Client: How can a small helical binder grip a surface where greasy side chains lie among acids and small polar groups? My target is an HPt domain-containing protein from Psychrosphaera.

Target: MKSTKFIDISELEDIFGEMDNSETCETVESLQADFILKLSVLTNCVEQNDISTFKLNAHSLKSNCCYLGATELNQNSYQLELTTSFKDDNFSSNWATFKNTFDSTMSEIQETIEQLK

Starting binder: SKLKKQLEKLEEALKKLEEEFSYYKEEYEKLSSSGDGDDGSTKIIEALKMSMSNMAKLKVRIVRNVKKIEEELKQ

This is the structural model for those sequences.
Amino acid sequence: MKSTKFIDISELEDIFGEMDNSETCETVESLQADFILKLSVLTNCVEQNDISTFKLNAHSLKSNCCYLGATELNQNSYQLELTTSFKDDNFSSNWATFKNTFDSTMSEIQETIEQLK
Amino acid sequence: SKLKKQLEKLEEALKKLEEEFSYYKEEYEKLSSSGDGDDGSTKIIEALKMSMSNMAKLKVRIVRNVKKIEEELKQ
């Protein structure tokens, strides 16, 4: 059995109560859609040099990670929230790390959705 | 008690969700009141609306669970 390295869906029941597979799938899909949207917004902010909107969306993504127990993505999002310039070497490293963790987290989310359907 | 500890966790989650919703609502109102129809603002406005809608759905589920636990604690 693969570990829940990037997400912990027991958090869903702790926060949202008992749900059947259909309700759980809807909730996870809603969070997945939000994460994907926020990655798109963050990427656009880097392209447009919009640090203010970037920090807003990093903060929101950080908070939403708690619903899925996504501890590593939560920490990576916190580091992005601290960004003061996209030209810093620290940002380049933090951004690359975040995207790698994001991809791994999305893969586990997608596997979870497929198991619930 | 386990129920009391779980209730505290849920109330904290609900507080965070309400704070995030308020923050997004303020940003939505700021961008919408500017009256600027450029493409960048339109994308951000739609993203904010989707996030607020998702938060509203999550809030409903949390509130249901809080009520269940509060009733169990009264027994």

Consultant: It has to cover the greasy parts without stranding polar groups away from water. Every structure and outcome here is predicted, and none is measured. Each variant is compared with the working design, the best so far.

Client: Binder Q6 hydrogen-bonds to the target's D14 backbone, M50 rests on its L37, and I62 on its I15 and F16. Do Q6->M, M50->R and I62->F push predicted affinity up or down?

Consultant: Down. No reliable pose emerges, so contacts cannot explain the loss or single out a swap.

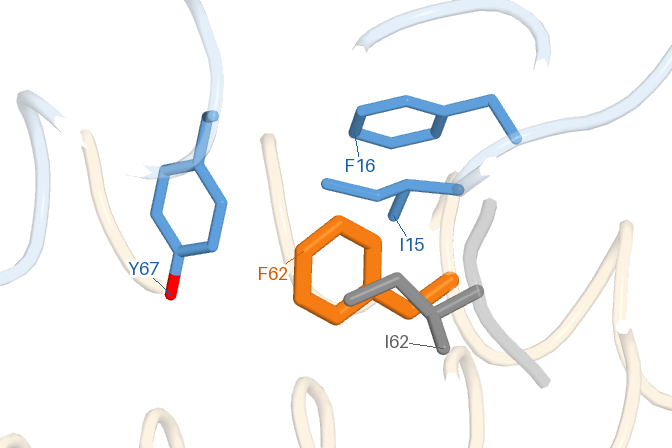
I62->F beside target I15, F16 and Y67, with the old side chain gray, the new one orange and target residues blue. Throughout, dashed lines are the polar contacts of just the one model drawn; the text goes by what most predictions agree on, which may be fewer bonds.

Client: Binder S51 hydrogen-bonds to target K38. Does S51->T improve predicted recognition?

Consultant: No, it is essentially unaffected. Threonine only grazes target D34, L37 and K38, so the serine's bond seems dispensable.

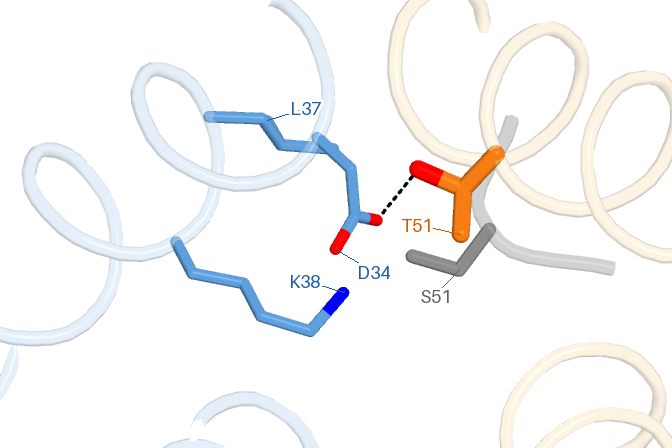
S51->T near target D34, L37 and K38.

Client: Binder Y23 lies against target L56, and I62 against I15 and F16. Up, down or flat: modelled binding after Y23->I and I62->M?

Consultant: Up, and both swaps enter the working design. I23 still meets L56, while M62 adds target Y67 to its partners. Flexible methionine may fit this greasy patch better, though the swaps are not separated and hydrogen bonds also shift elsewhere.

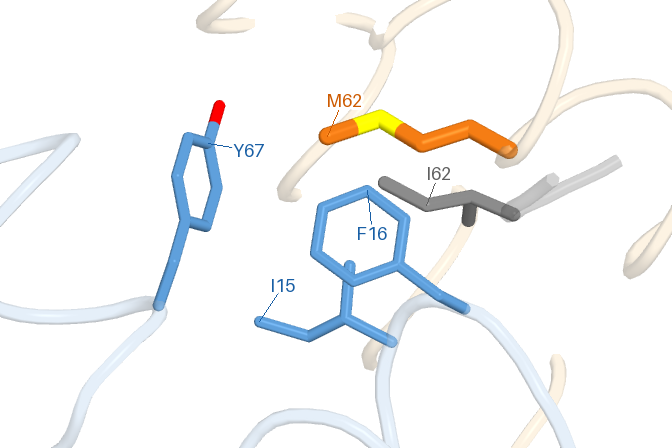
I62->M with target I15, F16 and Y67.

Client: Binder G40 has no lasting contact, and L58 touches target F16 and Y67. With G40->L and L58->T, would predicted binding get stronger?

Consultant: No, it would weaken. L40 reaches target N44 and Q48, but T58 keeps only F16. A small polar residue probably covers these rings poorly, although either swap could be responsible.

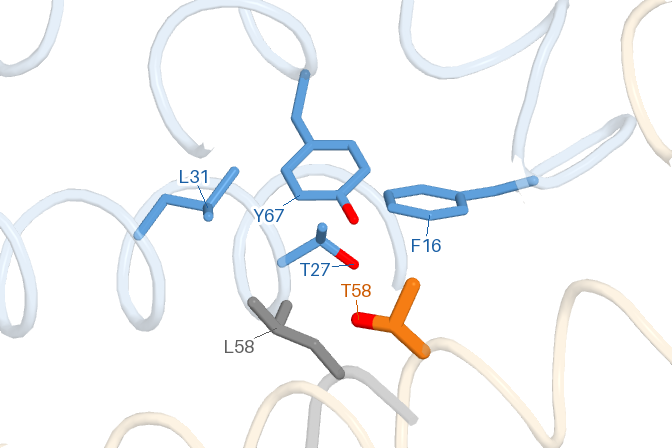
L58->T among target F16, T27, L31 and Y67.

Client: Binder E20 touches target S60 and hydrogen-bonds to S63. Binder R61 lies on target F16, pairs with E26 and bonds to T27. What do you anticipate from E20->T and R61->N?

Consultant: A predicted decline. T20 retains S60 and N61 retains F16, but their hydrogen bonds and salt bridge vanish. The shorter side chains presumably cannot reach those partners.

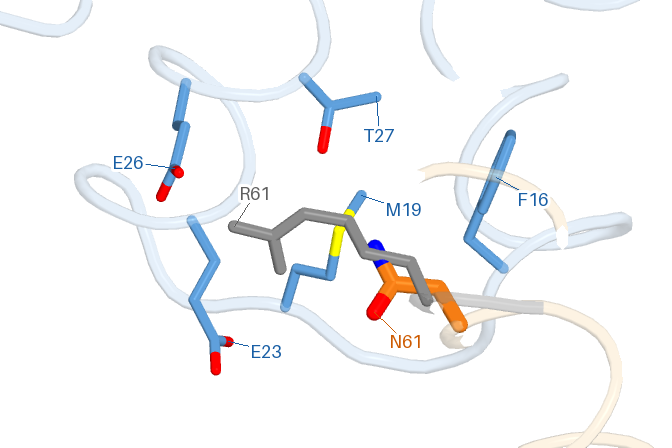
R61->N near target F16, M19, E23, E26 and T27.

Client: Binder L58 sits against target F16 and Y67. Which way does L58->F alone move expected affinity?

Consultant: Up, by a large margin, and the working design takes it. F58 keeps both partners and extends to target T27 and L31. Its broad ring probably fills a hydrophobic hollow that leucine only partly occupies.

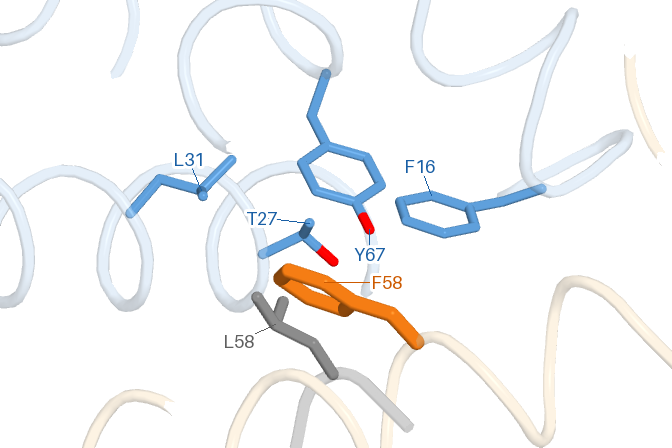
L58->F among target F16, T27, L31 and Y67.

Client: Binder L10 contacts target I15, and I23 brushes L56. Binder N65 touches target F16 and hydrogen-bonds to the backbone of D14 and I15. Do L10->F, I23->D and N65->L improve modelled recognition?

Consultant: No, it worsens sharply, and the pose moves. F10 meets I15 and F16, D23 loses touch, and L65 keeps only F16. Leucine's side chain cannot hydrogen-bond, which is one plausible cause.

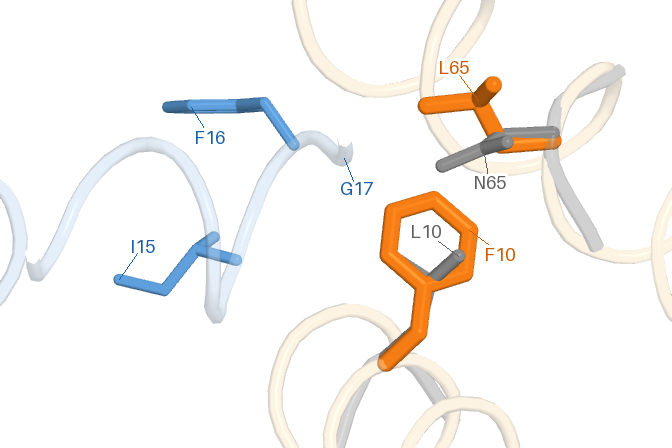
N65->L and L10->F near target I15, F16 and G17, with the old binder overlaid on the new pose.

Client: Binder K9 forms a salt bridge with target E11, and F58 contacts F16, T27, L31 and Y67. Up, down or flat for K9->M with F58->K?

Consultant: Far down, in the prediction. M9 touches target D14 but has no charge to pair. K58 loses T27 and gains a hydrogen bond to target N64, probably poor compensation for putting a charge in greasy surroundings. Both swaps may contribute.

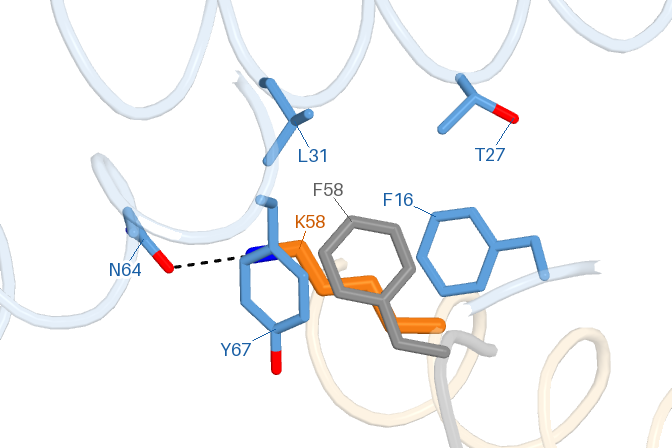
F58->K with target F16, T27, L31, N64 and Y67.

Client: Binder K43 hydrogen-bonds to target S40. Would K43->R strengthen computed binding?

Consultant: No, it would stay about the same. Arginine lies along target S40 and V41 without that bond, apparently an even trade.

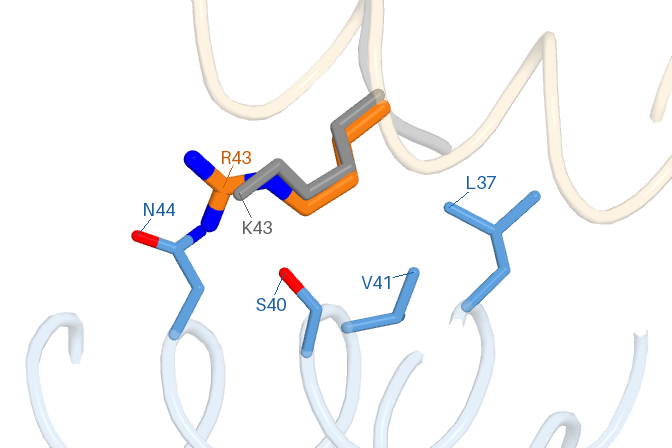
K43->R near target L37, S40, V41 and N44.

Client: Binder L10 touches target I15, K43 bonds to S40, and E46 leans on L37. What would you expect from L10->F, K43->Y and E46->V?

Consultant: A steep predicted decline. Y43 meets target V41 and bonds to N44, while V46 hardly reaches L37. F10 spreads over target D14, I15 and G17, and binder N65 loses its bonds to the D14 and I15 backbone, gaining one to F16. The ring may crowd this corner, though it is not tested alone.

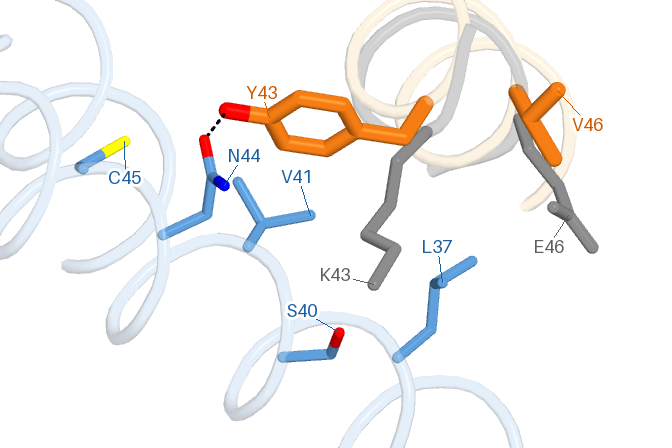
K43->Y and E46->V near target L37, S40, V41 and N44.

Client: Binder L10 touches target I15, S51 now hydrogen-bonds to D34 and K38, and K57 to S30. Do L10->V, S51->D and K57->L send predicted affinity up or down?

Consultant: Up, and all three join the working design. V10 keeps I15, and L57 has no stable contact. D51 forms a salt bridge with target K38 and bonds to S60 and N64. That network may outweigh repulsion from the target's nearby D34, but the credit cannot be assigned to one swap.

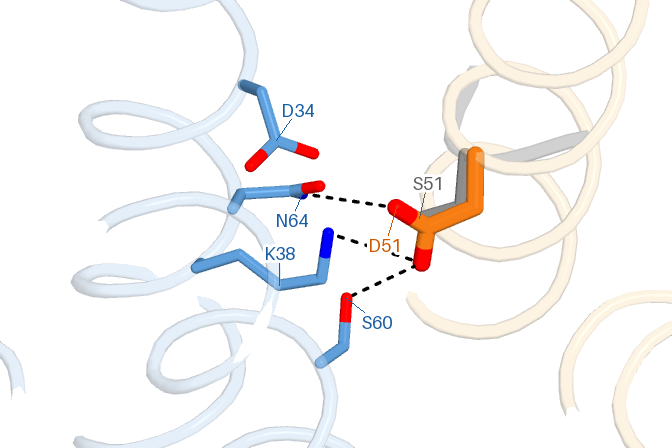
S51->D among target D34, K38, S60 and N64.

Client: Binder K9 pairs with target E11 and D14, and E20 bonds to H59 and S63. Binder R61 touches target F16 and M19 and bonds to T27. Do K9->R, E20->R and R61->K improve predicted recognition?

Consultant: No, it worsens. R9 keeps its salt bridges, R20 bonds instead to target N64 and the S60 backbone, and K61 gives up M19 and T27 while pairing with target E23. Binder D51 loses its N64 bond, so R20 may be competing with it.

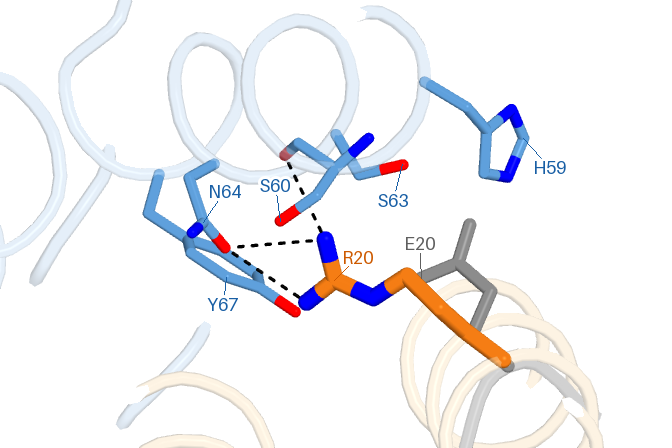
E20->R near target H59, S60, S63, N64 and Y67.

Client: Binder E70 makes no steady contact. Up, down or flat after E70->K?

Consultant: Flat, as modelled. Lysine finds no partner either, so the charge there probably matters little.

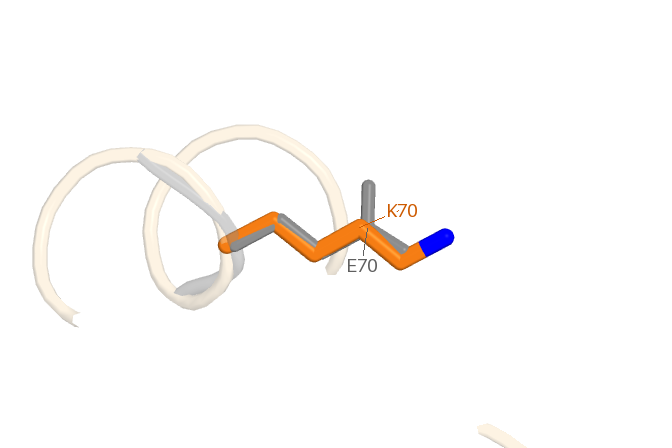
E70->K, with no target residue close enough to draw.

Client: Binder V10 touches target I15, and K16 bonds to S63. Binder N65 bonds to the target's D14 and I15 backbone and touches F16 and G17. Would V10->F, K16->T and N65->Q strengthen predicted binding?

Consultant: No, it would weaken greatly. F10 still meets I15, T16 loses contact, and Q65 stays on F16 and G17 without the backbone bonds. Binder K9's salt bridges go too. Glutamine may be too long, but F10 is also suspect, since every variant carrying it fares much worse.

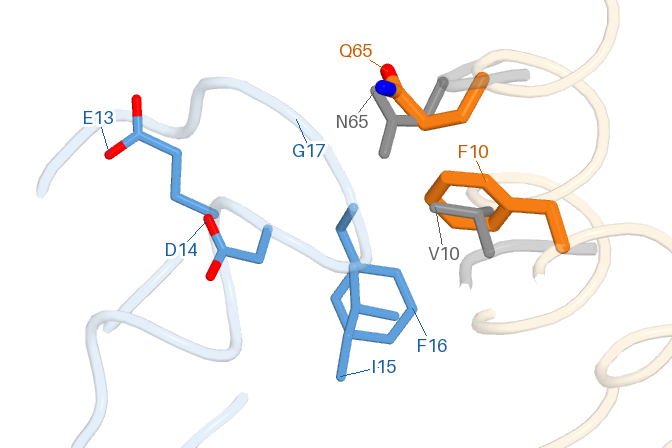
N65->Q and V10->F near target D14, I15, F16 and G17.

Client: Binder G40 skims target N44, and M55 has no lasting contact. What do you anticipate from G40->V and M55->F?

Consultant: A predicted decline. V40 reaches target Q48, while F55 stays off the target. Binder D51 loses its bond to target N64, but salt bridges appear elsewhere, so the contacts give no clear explanation.

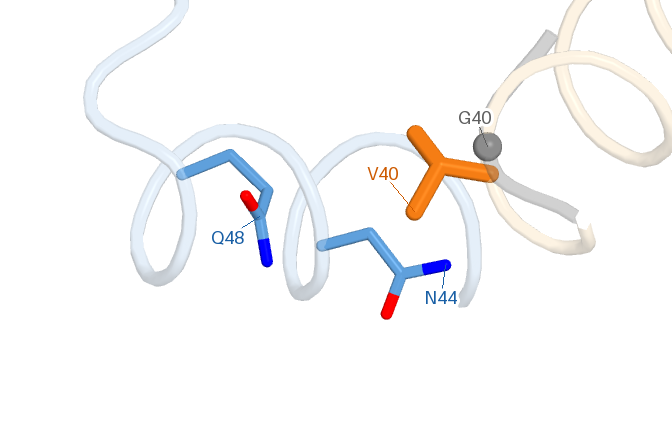
G40->V beside target N44 and Q48.

Client: Binder F58 contacts target F16, T27, L31 and Y67, and K68 just brushes E18. Do F58->N and K68->S push expected affinity up or down?

Consultant: Down, steeply. N58 holds only F16, and S68 has no partner. Since K68 contributes so little contact, vacating the hollow is the likelier cause.

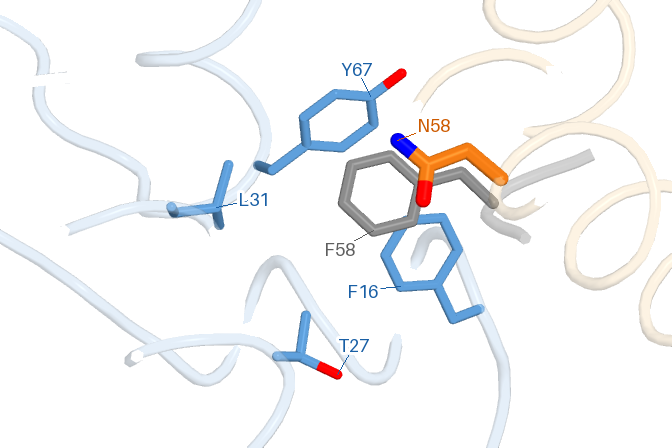
F58->N among target F16, T27, L31 and Y67.

Client: Which design comes out best?

Consultant: The one carrying L10->V, Y23->I, S51->D, K57->L, L58->F and I62->M. It is predicted to bind far better than the start, with a confidently modelled interface.

Final binder: SKLKKQLEKVEEALKKLEEEFSIYKEEYEKLSSSGDGDDGSTKIIEALKMDMSNMALFKVRMVRNVKKIEEELKQ

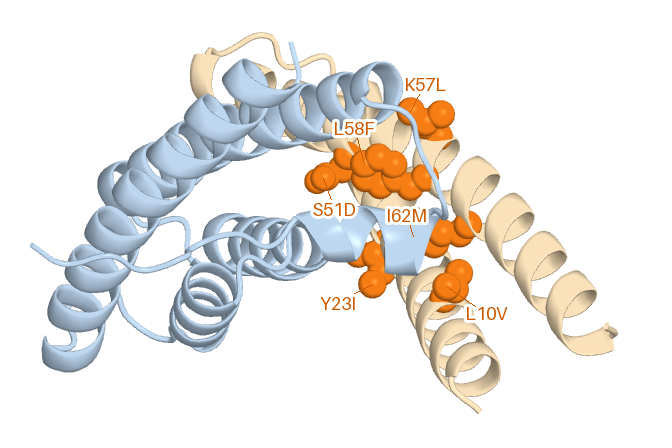
The whole final complex, with the target pale blue, the binder pale orange and side chains that differ from the start as orange spheres.

Client: So what does this target want from a binder?

Consultant: Most clearly, the predictions favor an aromatic ring at binder position 58, against target F16, T27, L31 and Y67. Beside it they favor flexible, greasy M62 and a modest aliphatic residue at 10, both on target I15. Binder M50 covers target L37, and Y24 covers L56.

Around this core they favor polar side chains of matching reach and charge: binder N65 for the target's D14 and I15 backbone, R61 for T27, E20 for H59 and S63, D51 for K38, and K9 for E11 and D14. These preferences are less certain, because they rest on grouped swaps. Binder positions 43 and 70 tolerate the swaps made singly there.

The predictions argue against small polar or charged residues at binder position 58 and, more tentatively, against phenylalanine at 10, replacing N65, or adding bulk at 40.